Engineer: What is the target?

Analyst: It is a lipocalin family protein from an uncultured Rikenella species, possibly just one domain of it. The site is formed mostly by strands and mixes acidic with hydrophobic side chains. The structures and binding effects here are all computed predictions, not experimental results.

Engineer: The target sequence is MTWEVYKTYYADEEGSEWDDEYGVAAGCQSFLIITANGTGAMEDIDEGNKHTTSFTYEIESGYVTITDSYGDTERWTVKSLTDKGLVLESICGNETLAIYYKRIK

The starting nanobody is QVQLQESGGGLVQAGGSLRLSCAASGRTIARFIMGWYRQAPGKERELVATIHRNGVTNYADSVRGRFTIARDNAKNTVYLQMNSLNPEDTAVYYCNAEPPLLPRRPGSDYWGQGTQVTVSS

Computed backbone of the complex, before any changes:
Amino acid sequence: MTWEVYKTYYADEEGSEWDDEYGVAAGCQSFLIITANGTGAMEDIDEGNKHTTSFTYEIESGYVTITDSYGDTERWTVKSLTDKGLVLESICGNETLAIYYKRIK
Amino acid sequence: QVQLQESGGGLVQAGGSLRLSCAASGRTIARFIMGWYRQAPGKERELVATIHRNGVTNYADSVRGRFTIARDNAKNTVYLQMNSLNPEDTAVYYCNAEPPLLPRRPGSDYWGQGTQVTVSS
Repeated sequence: MTWEVYKTYYADEEGSEWDDEYGVAAGCQSFLIITANGTGAMEDIDEGNKHTTSFTYEIESGYVTITDSYGDTERWTVKSLTDKGLVLESICGNETLAIYYKRIK
Repeated sequence: QVQLQESGGGLVQAGGSLRLSCAASGRTIARFIMGWYRQAPGKERELVATIHRNGVTNYADSVRGRFTIARDNAKNTVYLQMNSLNPEDTAVYYCNAEPPLLPRRPGSDYWGQGTQVTVSS
């Protein structure tokens, strides 16, 4: 499965911010690629320059944990999952980050 | 936006110790891989130490056993304890915040302006 970021949300004690400057026209694309064997990749394209980062993942009830090659982990709440959309959220202290994906494969 | 401000540099005699601090503002560092880099006159910037979100640390061979990186997420601060300093440690020391894995925008590493460390013989 392949997902593409179309906006992100950030909030803390001082306020909140949406960032929707993603896509071909914006020159900034970010993809989340998930395979069935517990591996995945993140692919970022900036002004035509491509960078790919590989990871492993585990799905638990209501969240996904992503592990990089150093064993460092990121745990994300699955706020929404439909045939067309995925929303991941992470709360760390008083900071909220949410990532909005559309399905492309 | 993350702003990083280093402090604790200065002049110290060989064999001495210094503790650098990097105060972050704008965002919590809890999501970031934090690091210290240094650049001596006429040399390229080099990695000194990193500390990952899970607490794993990594050190350049030249400082291993002498320097210790630590993070205090509650104070939004990263430290570099430098012991047994020698003149080869003379450099500007920079704090770095590497962004979280998801999502990543290109060029999103954050850097401080640096603090000078001078080790006299």

Numbering runs sequentially along each chain. Where does the nanobody sit?

Analyst: Its CDR1 loop lies by target Tyr10, Cys92 and Glu95, and CDR2 faces target Asp68, Tyr70, Asp72 and Glu74. CDR3 reaches hydrophobic target residues including Met42, Phe55 and Trp76.

Engineer: We begin with three nanobody edits: Arg31 to Phe, His52 to Arg and Pro100 to Arg. How do they fare?

Analyst: The variant is inferior by the score, so the start remains the working design. Arg31 gives up a salt bridge to target Glu95 and hydrogen bonds to Ser90. The variant cannot be placed reliably, so its contacts offer no explanation.

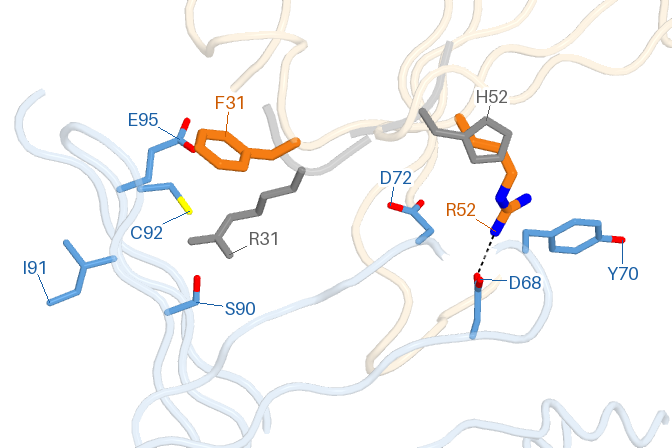
Arg31 to Phe and His52 to Arg near target Asp68, Asp72 and Glu95, with old side chains gray, new ones orange and target residues blue. Dashes in these pictures mark polar contacts in a single prediction; some don't hold up in repeat predictions, and the text doesn't count them.

Engineer: What about Thr28 to Ile, Asn54 to Arg and Leu101 to Phe?

Analyst: That is far inferior, with no dependable placement. In the working design, Asn54 hydrogen-bonds to target Gly71 and Asp72, while Leu101 nestles against Met42, Thr53 and Phe55. A ring might crowd that patch, but the edits cannot be separated.

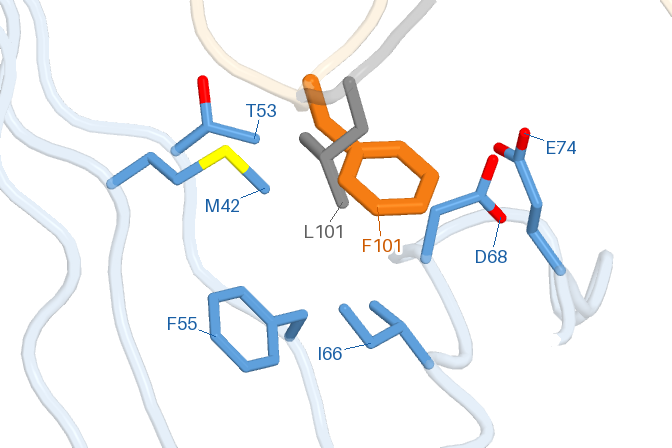
Leu101 to Phe beside target Met42, Thr53 and Phe55.

Engineer: And His52 to Arg, Pro103 to Glu and Arg105 to Tyr?

Analyst: This step is superior by the score and becomes the working design. Arg52 keeps histidine's contact with target Tyr70 and adds salt bridges to Asp68 and Asp72, a natural match for a long cation. Glu103 touches target Leu97 instead of Ile99. Tyr105 stays against target Tyr22 but loses the salt bridge to Asp19. The three share the credit.

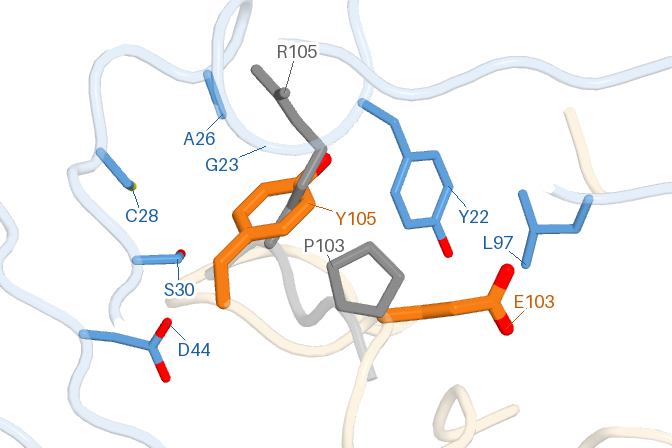
Arg105 to Tyr and Pro103 to Glu with target Tyr22, Cys28 and Leu97.

Engineer: From there, what do Arg31 to Ser and Pro106 to Tyr do?

Analyst: They come out about level, and are not kept. Ser31 loses arginine's links to target Ser90, Cys92 and Glu95, and Tyr106 loses proline's to Cys28, Asp44 and Asp46. Either those contacts matter little, or gains such as Glu103 reaching target Trp76 compensate.

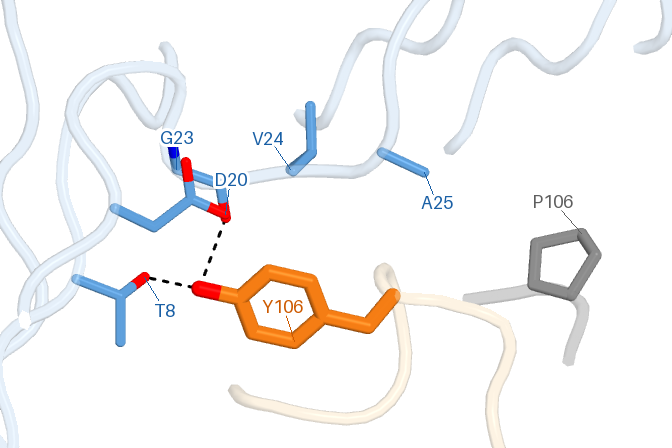
Pro106 to Tyr near target Asp20, Gly23 and Val24, with the old binder laid onto the new pose.

Engineer: Suppose we take Arg53 to Ser, Glu103 to Pro and Tyr105 to Arg.

Analyst: By the score, that is inferior. The two reversions restore contacts with target Ile99 and Asp19, while Ser53 loses salt bridges to Asp72 and Glu74. Arg52 is still present, so it does not guarantee an advantage by itself.

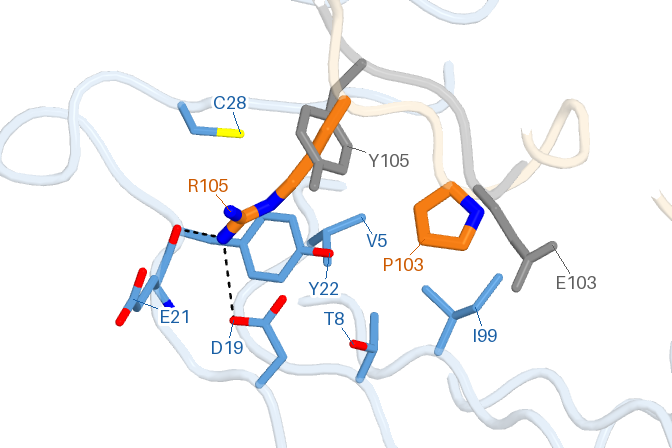
Tyr105 to Arg and Glu103 to Pro among target Asp19, Tyr22 and Ile99.

Engineer: How about Arg52 to Ile, Asn54 to Leu and Leu101 to Gln?

Analyst: The result is far inferior, and its position on the target is uncertain. Isoleucine cannot replace the salt bridges to target Asp68 and Asp72, and glutamine brings a polar amide to a spot beside Met42 and Phe55. Either mismatch could contribute.

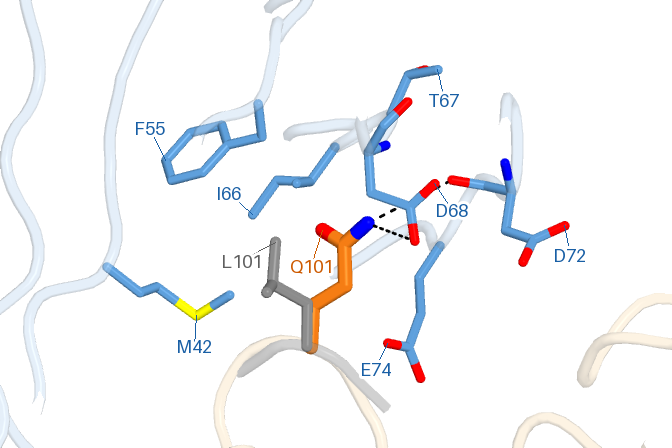
Leu101 to Gln near target Met42, Phe55 and Glu74.

Engineer: Next come Arg31 to Phe, Asn54 to Ser and Pro100 to Arg.

Analyst: This combination is superior and is carried forward. Phe31 keeps only the contact with target Cys92. Arg100 retains proline's contact with target Glu74, reaches Trp76 and hydrogen-bonds to Ser90, a partner Arg31 has vacated. Ser54, like the asparagine, only grazes the target. The same edits at 31 and 100 appear in the inferior first step, so their value seems to depend on the residues at 54, 103 or 105.

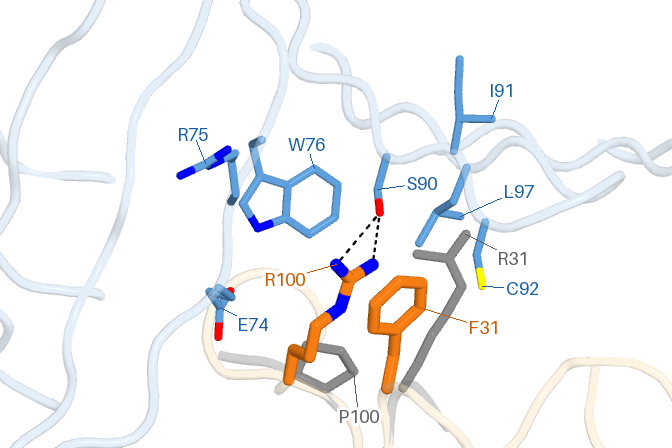
Arg31 to Phe and Pro100 to Arg with target Glu74, Trp76, Ser90 and Cys92.

Engineer: What follows from Arg27 to His, Ser54 to Tyr and Pro106 to Ala?

Analyst: A design that is far inferior by the score. His27 still meets target Tyr10, but neighboring Gly26 loses its backbone hydrogen bond there. Tyr54 only brushes target Thr73, and Ala106 lets go of Asp44 and Asp46. These modest changes do not clearly explain so large a drop.

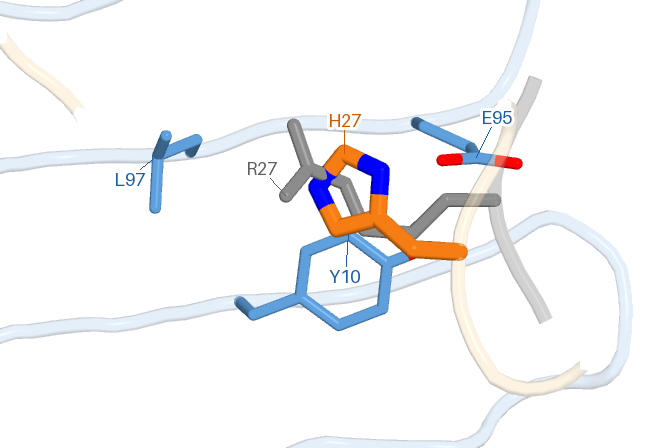
Arg27 to His with target Tyr10, Glu95 and Leu97.

Engineer: And Arg27 to Glu, Arg53 to Ile and Leu102 to Val?

Analyst: That is far inferior too, without a trustworthy pose. Two positive charges go and a negative one arrives, which may suit this acidic target poorly. Valine may also be too short to reach target Met42, Ile66 and Trp76 as Leu102 does.

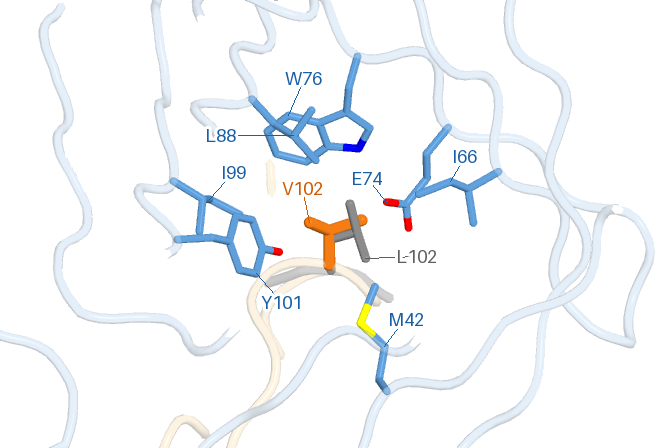
Leu102 to Val beside target Met42, Ile66 and Trp76.

Engineer: What if we change only Arg100 to Ser and Glu103 to Val?

Analyst: The pair is far inferior by the score. Ser100 hardly reaches target Glu74 and Trp76 and loses the bond to Ser90. Val103 trades target Trp76 and Leu97 for Tyr22 and Ile99, and Leu102 loses its backbone hydrogen bond to Glu74. The longer side chains may help seat CDR3.

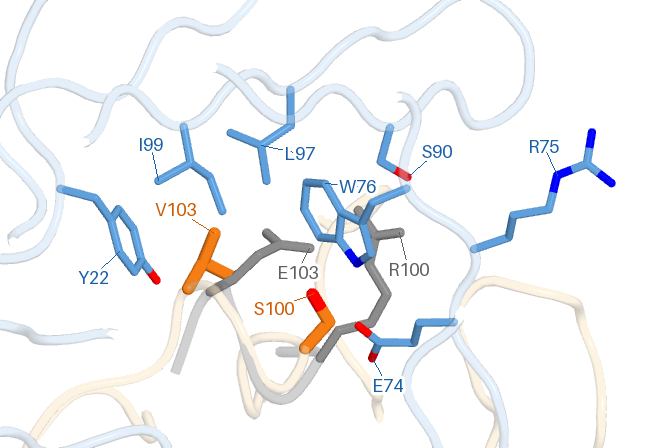
Arg100 to Ser and Glu103 to Val around target Glu74, Trp76, Ser90 and Leu97.

Engineer: Consider Gly26 to Gln, Arg27 to Lys and Arg52 to Phe.

Analyst: They leave the design far inferior. Phe52 still lies against target Tyr70 and Asp72, but a neutral ring forms no salt bridges. Lys27 preserves the contact with target Tyr10, whereas Gln26 loses the backbone bond to it. Both loops lose polar links, so blame is hard to divide.

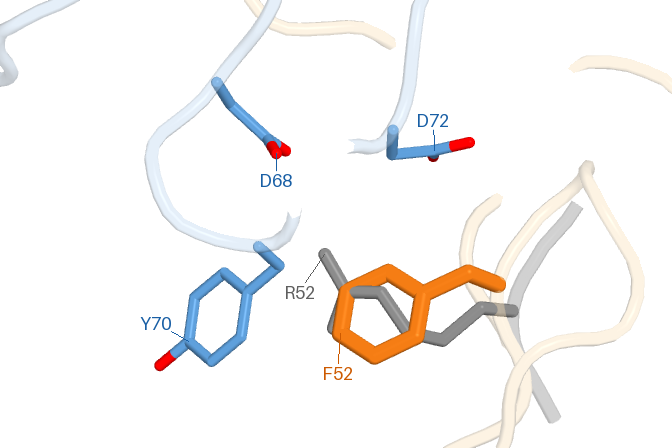
Arg52 to Phe facing target Asp68, Tyr70 and Asp72.

Engineer: How do Gly26 to Pro and Pro106 to Gly compare?

Analyst: The score is essentially unchanged, and the working design stays. Pro26 keeps the backbone bond to target Tyr10 and adds contact with Trp18. Gly106 loses target Asp46 and only skims Asp44, again suggesting that proline there is replaceable.

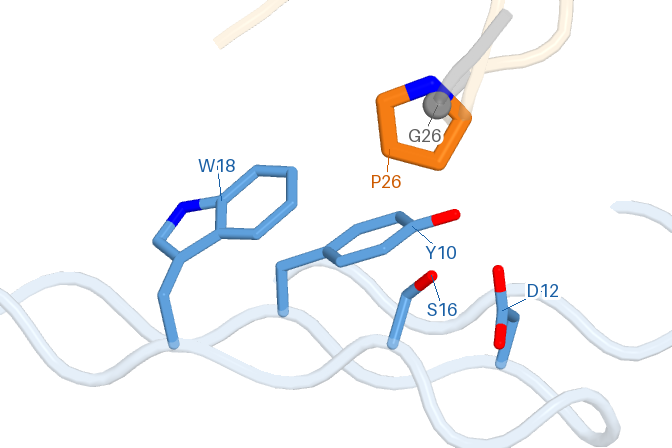
Gly26 to Pro near target Tyr10 and Trp18.

Engineer: Now take Phe31 to Tyr, Arg52 to Asn and Glu103 to Asp.

Analyst: This step is far inferior. Tyr31 gains hydrogen bonds to the backbone of target Cys92 and Glu95, but Asn52 loses its salt bridges and target Tyr70. The shorter Asp103 keeps target Leu97 while missing Trp76, and Leu102 slips from Met42. New hydrogen bonds do not ensure a better design.

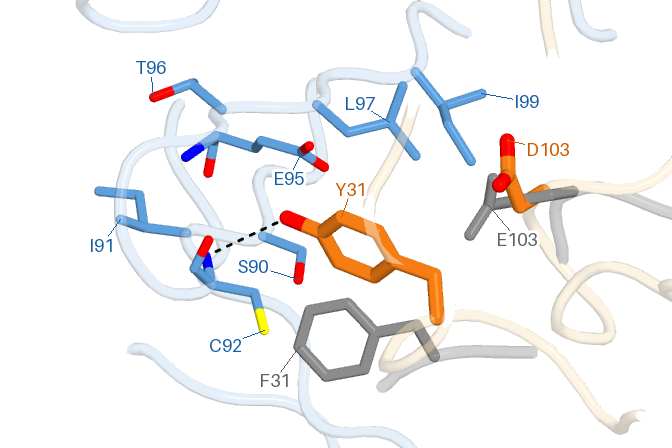
Phe31 to Tyr and Glu103 to Asp with target Cys92, Glu95 and Leu97.

Engineer: What happens with Arg53 to Pro and Arg104 to Trp?

Analyst: By the score the pair is superior, and both edits join the working design. Arg104 only grazes the target, whereas Trp104 rests against target Asp44 and His51 and hydrogen-bonds through its backbone to Tyr22. Pro53 gives up the bonds to target Thr73 and Glu74, so these are dispensable here. The broad indole plausibly fills unused space, though proline's stiffness could also help.

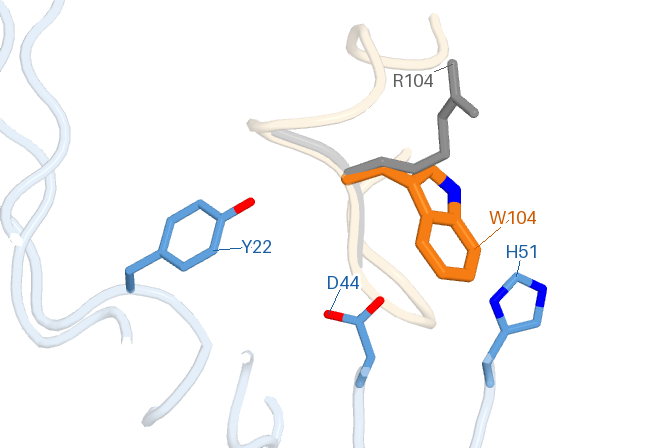
Arg104 to Trp among target Tyr22, Asp44 and His51.

Engineer: And Arg52 to Lys with Pro106 to Phe?

Analyst: That is far inferior, and the pose shifts. Lys52 keeps the salt bridge to target Asp72 but loses Asp68 and Tyr70, perhaps because an amine spans less than arginine's flat guanidinium. Phe106 finds no lasting partner, and Arg27 leaves target Tyr10. Either edit could drive the movement.

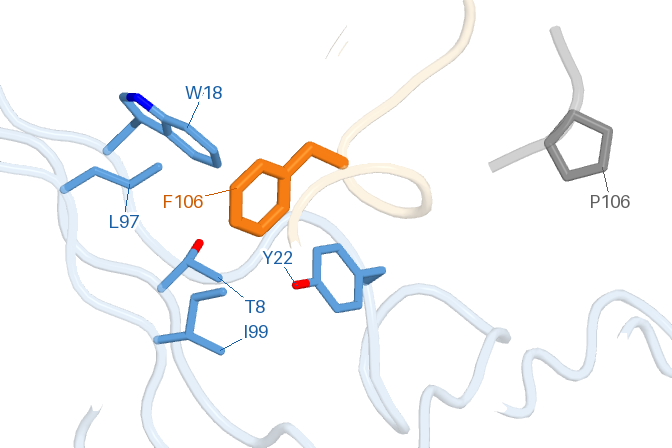
Pro106 to Phe with target Trp18, Tyr22 and Ile99, the old binder laid onto the new pose.

Engineer: Where do Phe31 to Leu, Trp104 to His and Pro106 to Lys leave us?

Analyst: With a far inferior score. Leu31 still touches target Cys92, and Lys106 keeps Cys28 and Asp46. The smaller His104 makes only glancing contact, and the two CDR3 leucines lose target Asp68 and Met42. That fits a need for bulk at 104 without proving it.

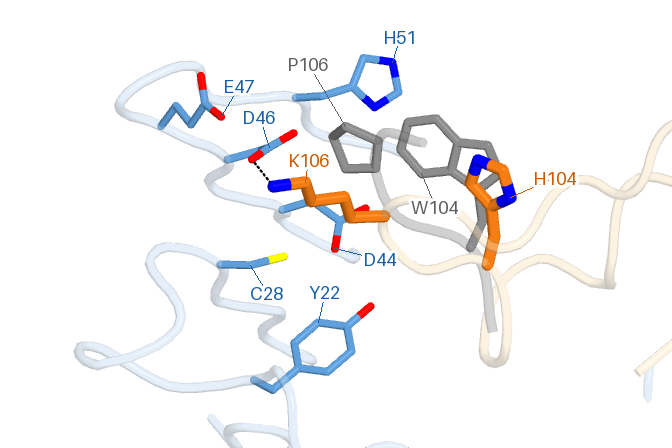
Pro106 to Lys and Trp104 to His near target Tyr22, Asp44, Asp46 and His51.

Engineer: What of Thr28 to Ile, Phe31 to Leu and Glu103 to Thr?

Analyst: The variant is far inferior, and no placement is convincing. In the working design, Thr28 and Phe31 both meet target Cys92, while Glu103 reaches Trp76 and Leu97. Threonine may be too short at 103, but the cause is unresolved.

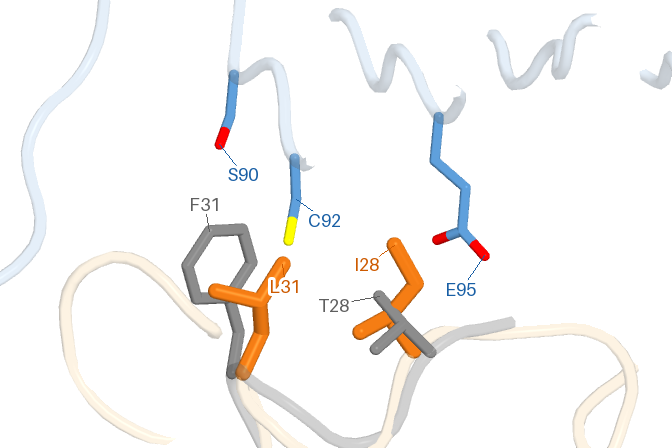
Thr28 to Ile and Phe31 to Leu by target Cys92 and Glu95, with the variant laid onto the earlier design's pose.

Engineer: And Thr28 to Ile, Leu101 to Gln and Glu103 to Lys?

Analyst: This is also far inferior by the score, with no reliable pose. Gln101 puts polarity by target Met42 and Phe55, and Lys103 reverses a charge. Every variant with Ile28 or Gln101 loses a clear placement, though neither edit appears alone.

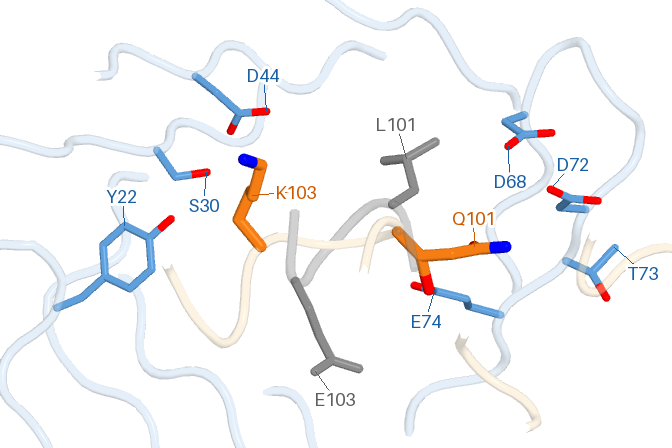
Leu101 to Gln and Glu103 to Lys with target Tyr22, Asp44, Asp68 and Glu74.

Engineer: Which design is best overall?

Analyst: The one carrying Phe31, Arg52, Pro53, Ser54, Arg100, Glu103, Trp104 and Tyr105. It is far superior to the start by the score, and its predicted interface is moderately confident. Its sequence is QVQLQESGGGLVQAGGSLRLSCAASGRTIAFFIMGWYRQAPGKERELVATIRPSGVTNYADSVRGRFTIARDNAKNTVYLQMNSLNPEDTAVYYCNAEPRLLEWYPGSDYWGQGTQVTVSS

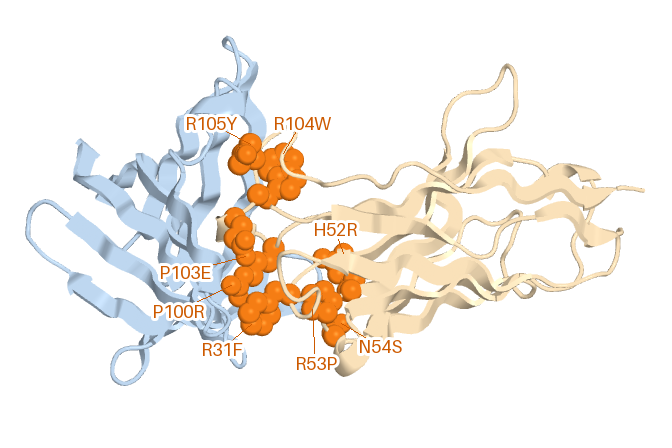
The final complex, target pale blue and binder pale orange, with side chains that differ from the start as orange spheres.

Engineer: So what does this target want from a binder?

Analyst: The predictions favor a CDR3 with Leu101 and Leu102 against target Met42, Phe55, Ile66 and Trp76, their backbones bonded to Glu74. Around them they favor long side chains: Arg100 reaching target Ser90, Glu103 along Trp76 and Leu97, and bulky Trp104 by His51, with Tyr105 against Tyr22. CDR2 does best with Arg52 bridging target Asp68 and Asp72, and a small Ser54. In CDR1, the favored design keeps backbone bonds from Gly26 to target Tyr10 and Thr28 to Glu95, with Phe31 against Cys92.

Positions 26 and 106 tolerate some changes, and 53 need not be charged. The predictions argue against replacing Arg52, even with lysine, altering the two leucines, shrinking 100, 103 or 104, or putting isoleucine at 28. Because the edits come in groups, each of these preferences is an inference.